Target, a DUF3219 domain-containing protein from Bacillales: MALQISTSVEVYGTQLMFVNSYHQIDLINGNKEGLSMTVSVYDNHLKGNLIEQRSYSFVPSVAIDALNFIAQGYIYLKAQPEYAGAVDIIEEGITA

Starting minibinder: MDMSAKEALKQNPNGFLVYLIYEFGQFSAEELENMTADEAEELMEEYGVTEEEFANDYREFMS

Folding the sequences together gives this model.
Amino acid sequence: MALQISTSVEVYGTQLMFVNSYHQIDLINGNKEGLSMTVSVYDNHLKGNLIEQRSYSFVPSVAIDALNFIAQGYIYLKAQPEYAGAVDIIEEGITA
Amino acid sequence: MDMSAKEALKQNPNGFLVYLIYEFGQFSAEELENMTADEAEELMEEYGVTEEEFANDYREFMS
Repeated sequence: MALQISTSVEVYGTQLMFVNSYHQIDLINGNKEGLSMTVSVYDNHLKGNLIEQRSYSFVPSVAIDALNFIAQGYIYLKAQPEYAGAVDIIEEGITA
Repeated sequence: MDMSAKEALKQNPNGFLVYLIYEFGQFSAEELENMTADEAEELMEEYGVTEEEFANDYREFMS
């Protein structure tokens, strides 16, 4: 599972545009203040180059009928301004 | 209401996985998405947590 959205990042001092960059939650950390997720930004869905890593915090629902909390994490990301218009990608369905 | 790690994962996957992260710190998203009942039990043994300790700690965490 991941998000696809265009992003602009600084790489080696140069501002680069990645039209279909691939944003994936790779790591989850926790403490008494909440969960932190590390989002890895890859140049595209082939994950050839890691461009950037971002950190986000949220509190997932642990209700019995709640979505998988990783899925809740992606819903949280899509609510952030930088992910407005991001498209869901299902990893099993992704091909080059 | 004593619950094993296997039962906790089965009854409330999100609750158990969030508990693990708060108690033990860091996991890859892949580990969390693919956690099995057997792996949950193995983690408790690896961390040295008895069934009684887990049942008490988890109950308090979820209360």

All structures and binding effects described here are computed rather than measured.

## Trial 1

With N14K, I21M, F27R and A29P, the binder is predicted to grip the target far worse, and the starting design remains the current lead. No reliable bound structure emerges. In the lead, binder Asn14 hydrogen-bonds to the backbone of target Leu67 and Phe69, while binder Phe27 and Ala29 pair backbones with target strand residues Ile28 and Asp26. Lysine's length and proline's missing amide hydrogen could each disrupt these bonds.

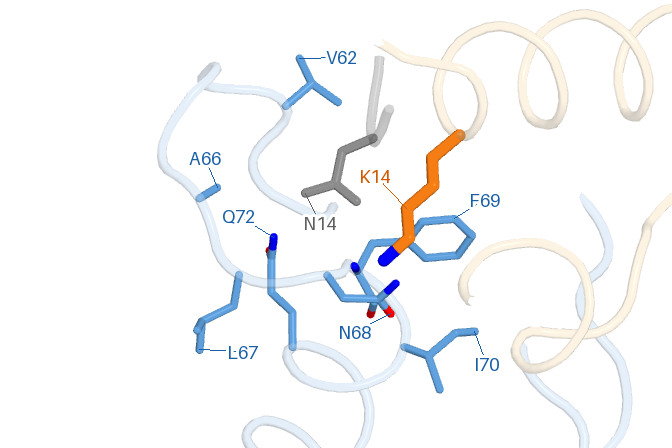
N14K laid onto the earlier pose near target Leu67 and Phe69, with the old side chain gray, the new one orange and target residues blue. Only one of the repeated predictions is pictured each time, with dashes for its possible hydrogen bonds; a bond that most other predictions lack is treated as absent in the text.

## Trial 2

Should the binder carry G15A, V18I and I21V, its affinity is expected to rise, making this the current lead. All three sit in helix 2. Ala15 firms up a marginal contact with target Val62. Ile18 keeps target Leu35 and trades Val62 for Pro60 and Phe69, while Val21 gives up Phe69 and gains Gly30. Together they may fit this hydrophobic patch more snugly.

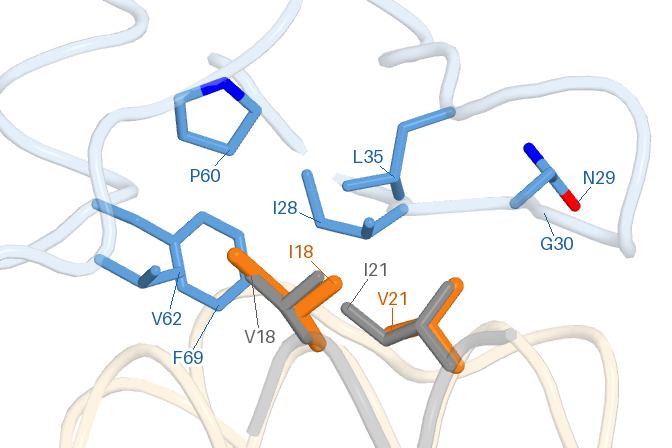
I21V and V18I beside target Ile28, Leu35, Pro60 and Phe69.

## Trial 3

Under D2E, Q26Y and A55L, predicted affinity moves downward. Only binder position 26, in a loop, meets the target. Glutamine rested against target Leu27 and Asn29, whereas tyrosine merely grazes Ile28 and Asn29. Binder Gly25 also loses its backbone bond to target Gly30, so the ring may unsettle the loop.

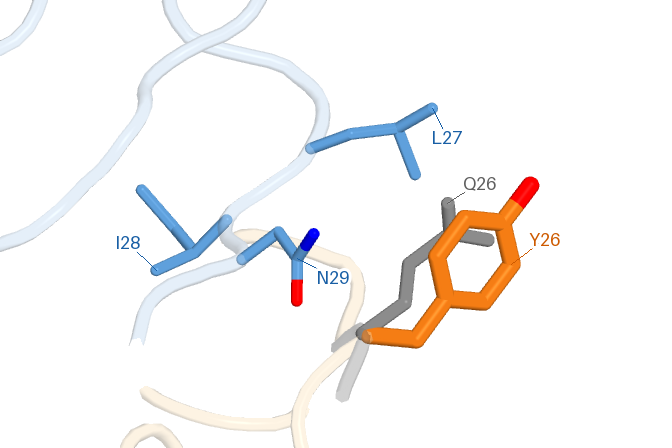
Q26Y near target Leu27, Ile28 and Asn29.

## Trial 4

With L17M, F27P, A29E and L32I introduced, computed affinity falls steeply. The binder settles differently, although Met17 and Ile32 still reach target Phe69. Both backbone pairings, with target Ile28 and Asp26, disappear. Proline cannot donate a backbone hydrogen bond, which probably contributes.

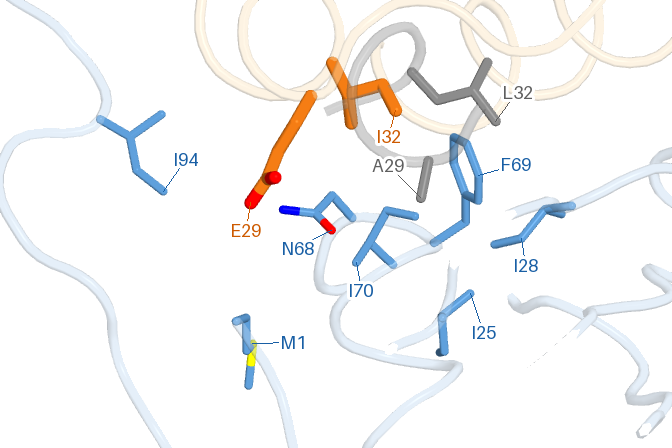
L32I and A29E with target Met1, Ile25, Ile28, Phe69 and Ile70.

## Trial 5

The K10E, V21L and Y22K variant is predicted to perform on par with the current lead, which stays. In an altered binding position, binder Leu21 reaches target Phe69, but Lys22 gives up tyrosine's contacts with Asn31 and Leu35. Binder Phe27 gains hydrophobic contacts while Asn12, Asn14 and Ala15 release target Val62, so gains and losses may cancel.

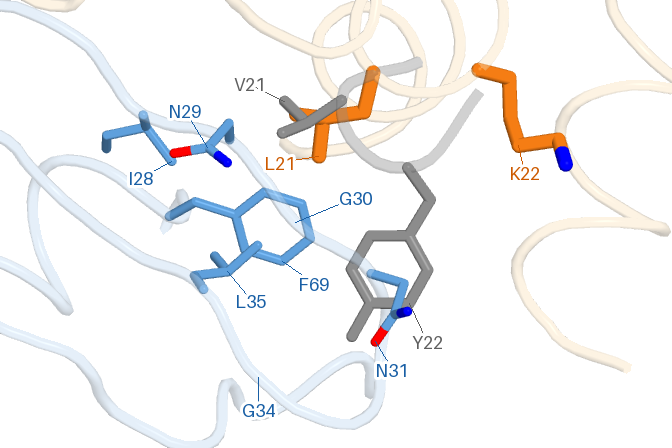
V21L and Y22K near target Asn29, Asn31, Leu35 and Phe69.

## Trial 6

Modeling suggests that, upon V21L, G25Y and A29R, the binder loses much of its affinity. No dependable complex results. Leu21 was tolerated in trial 5, so suspicion falls on the bulky replacements for binder Gly25 and Ala29, small residues that bonded to the backbones of target Gly30 and Asp26.

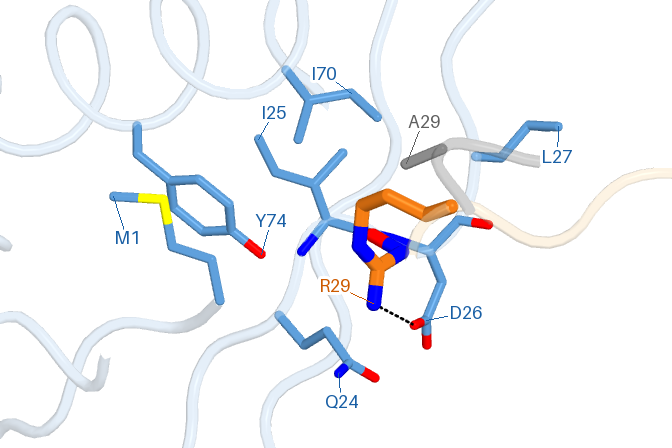
A29R near target Ile25, Asp26 and Ile70.

## Trial 7

With Y22F, G25A and E33V, the modeled grip is worse. Binder Phe22 extends its contacts to target Gly30, Lys32 and Gly34, and Val33 stays against Ile70. Ala25, however, loses the backbone bond to target Gly30. The loop may need a shape that glycine adopts more easily.

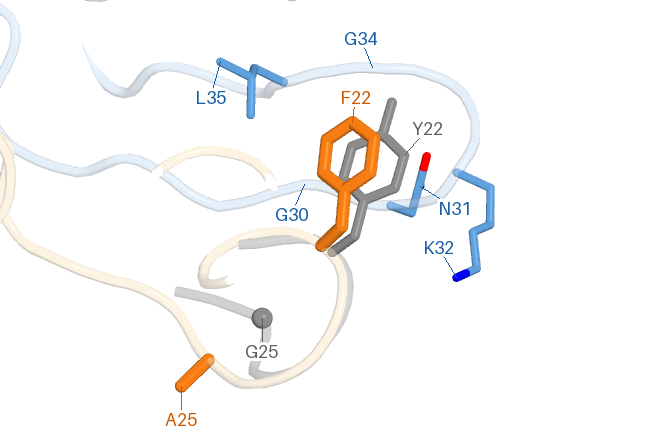
Y22F and G25A beside target Gly30, Asn31, Lys32 and Leu35.

## Trial 8

Should the binder carry N14D, F27L, L32N and E33Y, its affinity is expected to fall sharply. The variant finds no convincing placement. Aspartate lacks the side-chain hydrogen-bond donor of binder Asn14, and Asn32 puts a polar group where leucine met target Ile28 and Phe69. Either could be costly.

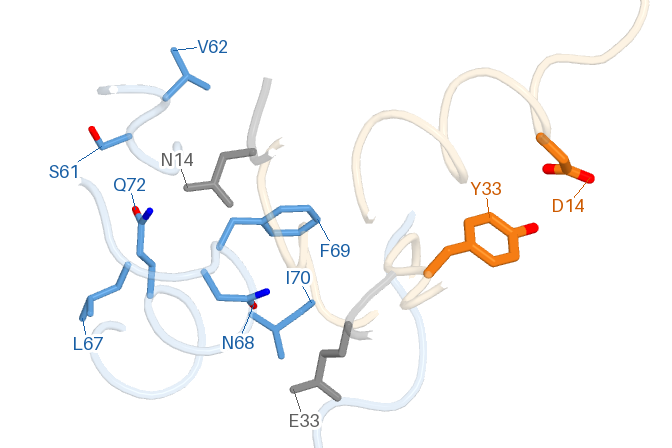
N14D and E33Y laid onto the earlier pose near target Leu67, Phe69 and Ile70.

## Trial 9

Under V21L, Y22K, Q26V and D38E, predicted affinity moves upward, and this becomes the current lead. Binder Leu21 bridges target Ile28 and Phe69. Lys22 lies against target Asn31 and takes over the backbone bond to Gly30 from binder Gly25. Val26 keeps glutamine's contacts, and binder Ile18 and Phe61 gain target Lys32. V21L and Y22K brought no net gain in trial 5, so their value seems to depend on the accompanying mutations.

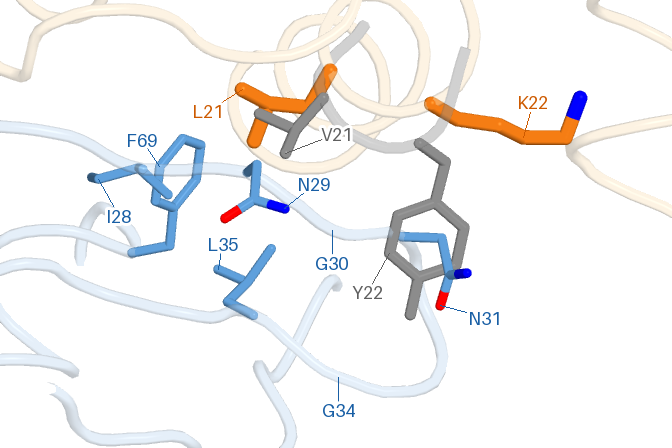
V21L and Y22K beside target Ile28, Gly30, Asn31 and Phe69.

## Trial 10

With Q11R, A15D, L17A and I18V introduced, computed affinity drops heavily. The bound arrangement is too uncertain to read. Binder Asp15 brings charge to the spot facing target Val62, while Ala17 and Val18 shrink side chains that covered Phe69, plausibly eroding the hydrophobic center.

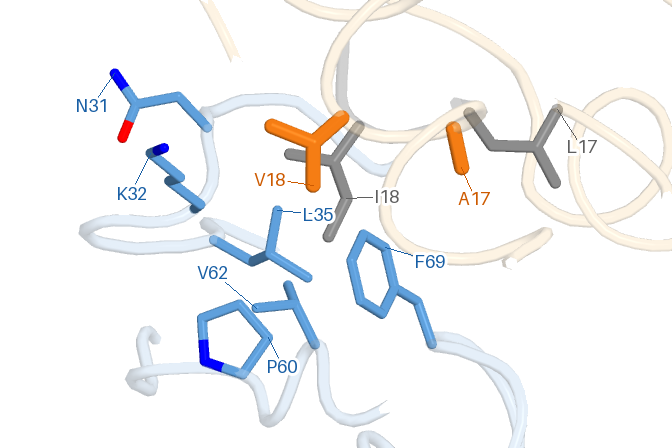
I18V and L17A near target Leu35, Pro60 and Phe69.

## Trial 11

The L9F, A55S and S63Q variant is predicted to perform far worse than the current lead. Binder positions 9 and 55 stay off the target, and position 63 only brushes target Lys32, as before. The contacts do not explain the loss.

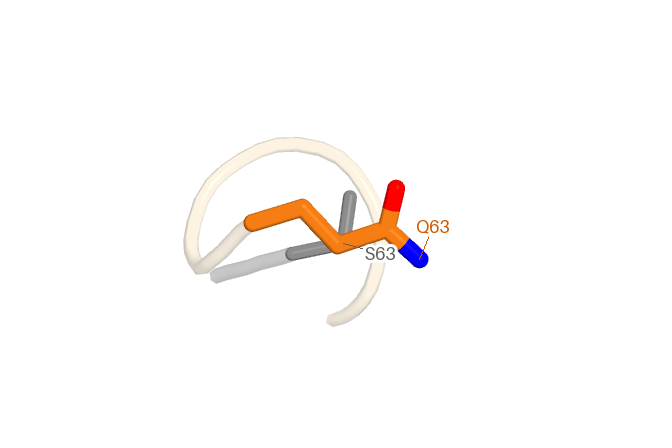
S63Q, with no target residue near enough to be drawn.

## Trial 12

Modeling suggests that, upon K10E, A37P and S63Q, the binder loses affinity. The backbone of binder Gln63 hydrogen-bonds to target Lys32, Leu21 gains target Asn29, and the other two mutations make no lasting contact. Nothing at the interface accounts for the decline.

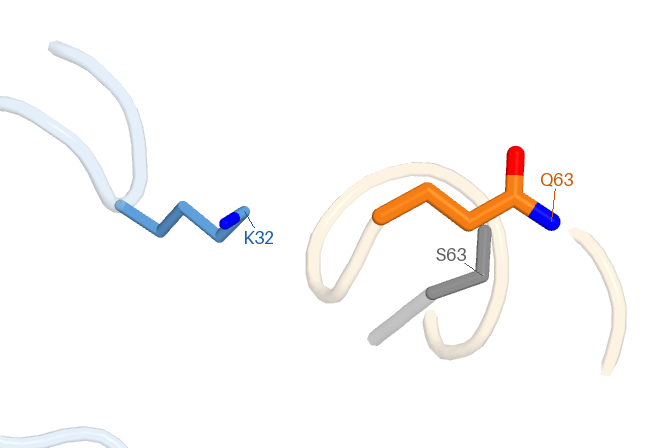
S63Q near target Lys32, with the old binder laid onto the new pose.

## Trial 13

With K22R, E33N and F61L, the predicted grip is far worse. Binder Arg22 loses the bond to target Gly30 and the contact with Asn31. Asn33 scarcely reaches target Ile70, and Leu61 touches target Lys32 without the earlier hydrogen bond. These losses around the rim may add up.

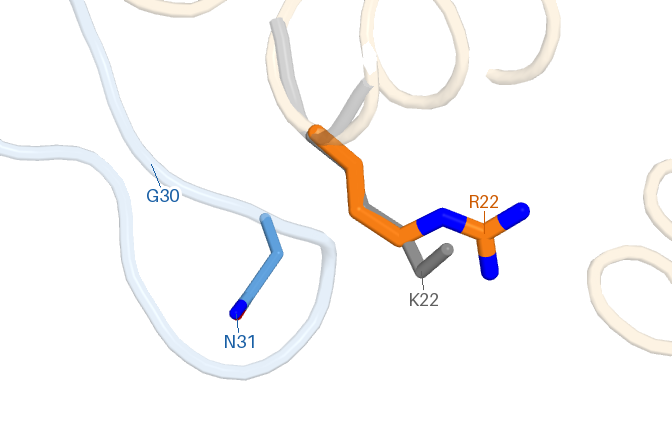
K22R near target Gly30 and Asn31.

## Trial 14

Should the binder carry I18L, F27V and L32I, its affinity is expected to fall a long way. Binder Val27 preserves the backbone pairing, but Leu18 loses target Leu35 and Pro60, and Ile32 exchanges Ile28 and Phe69 for Ile70. Binder Leu21 also leaves target Phe69. Branching appears to matter even between side chains of equal size.

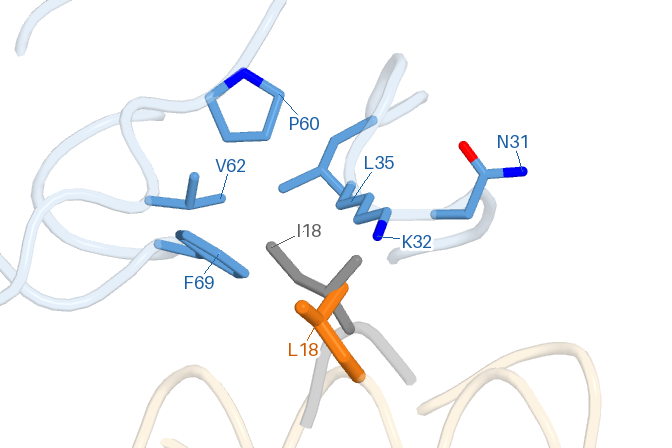
I18L near target Lys32, Leu35, Pro60 and Phe69.

## Trial 15

Under M1N, Q11E and E39D, predicted affinity moves upward, giving a new current lead. Binder Glu11 skims target Ile64 just as glutamine did, and the other two stay clear of the target. The contacts offer no reason for the gain.

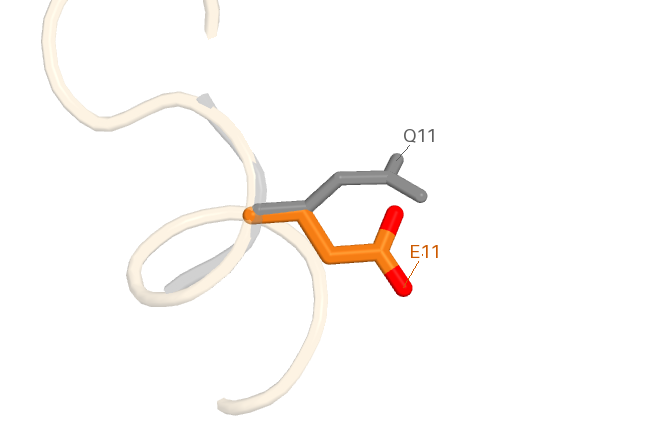
Q11E, with no target residue within drawing range.

## Trial 16

With N14A, L21Q and F27L introduced, computed affinity falls drastically. No trustworthy complex forms. Binder Ala14 cannot make asparagine's side-chain hydrogen bonds, and Gln21 places a polar amide where leucine spanned target Ile28 and Phe69. Both are plausible causes.

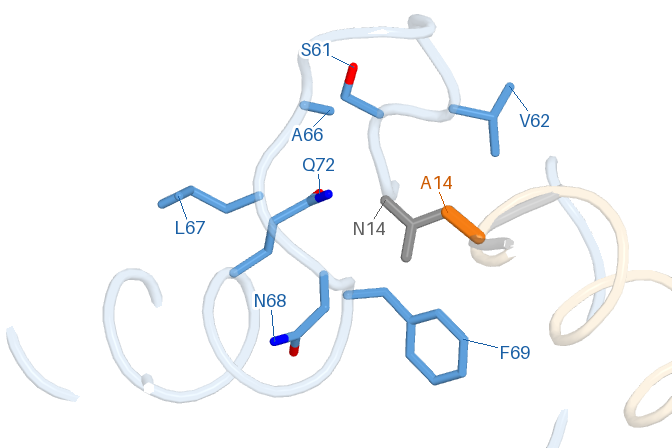
N14A laid onto the earlier pose near target Val62, Leu67 and Phe69.

## Trial 17

The D2S, Y19W, L20V and S63Q variant is predicted to perform better than the current lead and replaces it. Binder Ser2, Trp19 and Val20 have no sustained target contact, and Gln63 only grazes target Lys32. Trp19 and Val20 might help support helix 2, but the contacts leave the gain unexplained.

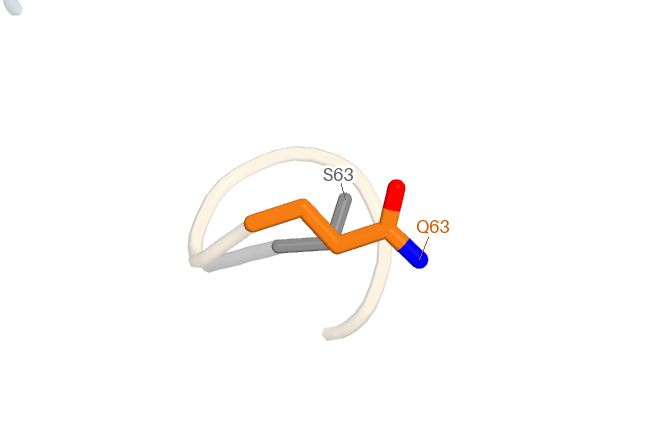
S63Q, with no target residue close enough to show.

## What the predictions favor

The best design combines trials 2, 9, 15 and 17. It is predicted to bind far better than the start, with a confidently modeled interface.

Final sequence: NSMSAKEALKENPNAFLIWVLKEFGVFSAEELENMTAEDAEELMEEYGVTEEEFANDYREFMQ

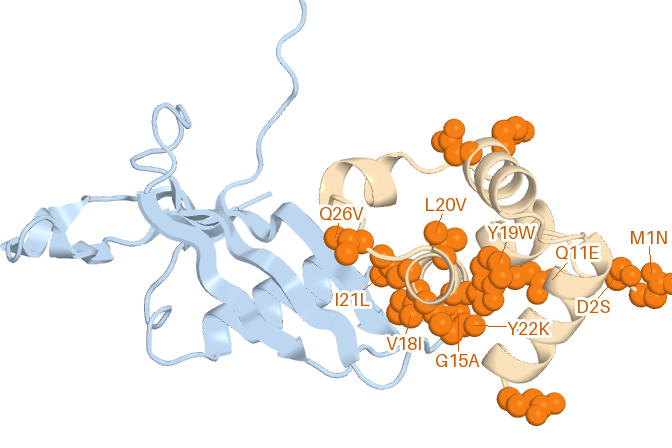
The final complex, with the target pale blue, the binder pale orange and side chains that differ from the start as orange spheres.

The predictions favor hydrophobic cover for target Phe69 and nearby Ile28, Leu35, Pro60 and Val62. The binder supplies it with Leu17, Ile18, Leu21 and Leu32, plus a small Ala15 against target Val62.

Hydrogen bonds to the target's backbone frame this patch. Binder Asn14 engages Leu67 and Phe69, and binder Asn12 engages Val62. Along the target's strand, Asp26, Ile28 and Gly30 pair with the backbones of binder Ala29, Phe27 and Lys22, with a flexible Gly25 and a compact Val26 in the binder's loop. At the rim, binder Glu33 meets target Ile70 and binder Phe61 meets target Lys32.

The predictions argue against replacing binder Asn14, putting proline or bulky newcomers along the strand pairing, and making the hydrophobic center polar. Even leucine–isoleucine swaps at binder positions 18 and 32 deserve caution. Because mutations always came in groups, and some outcomes involve no clear contact change, these position-by-position preferences remain inferences.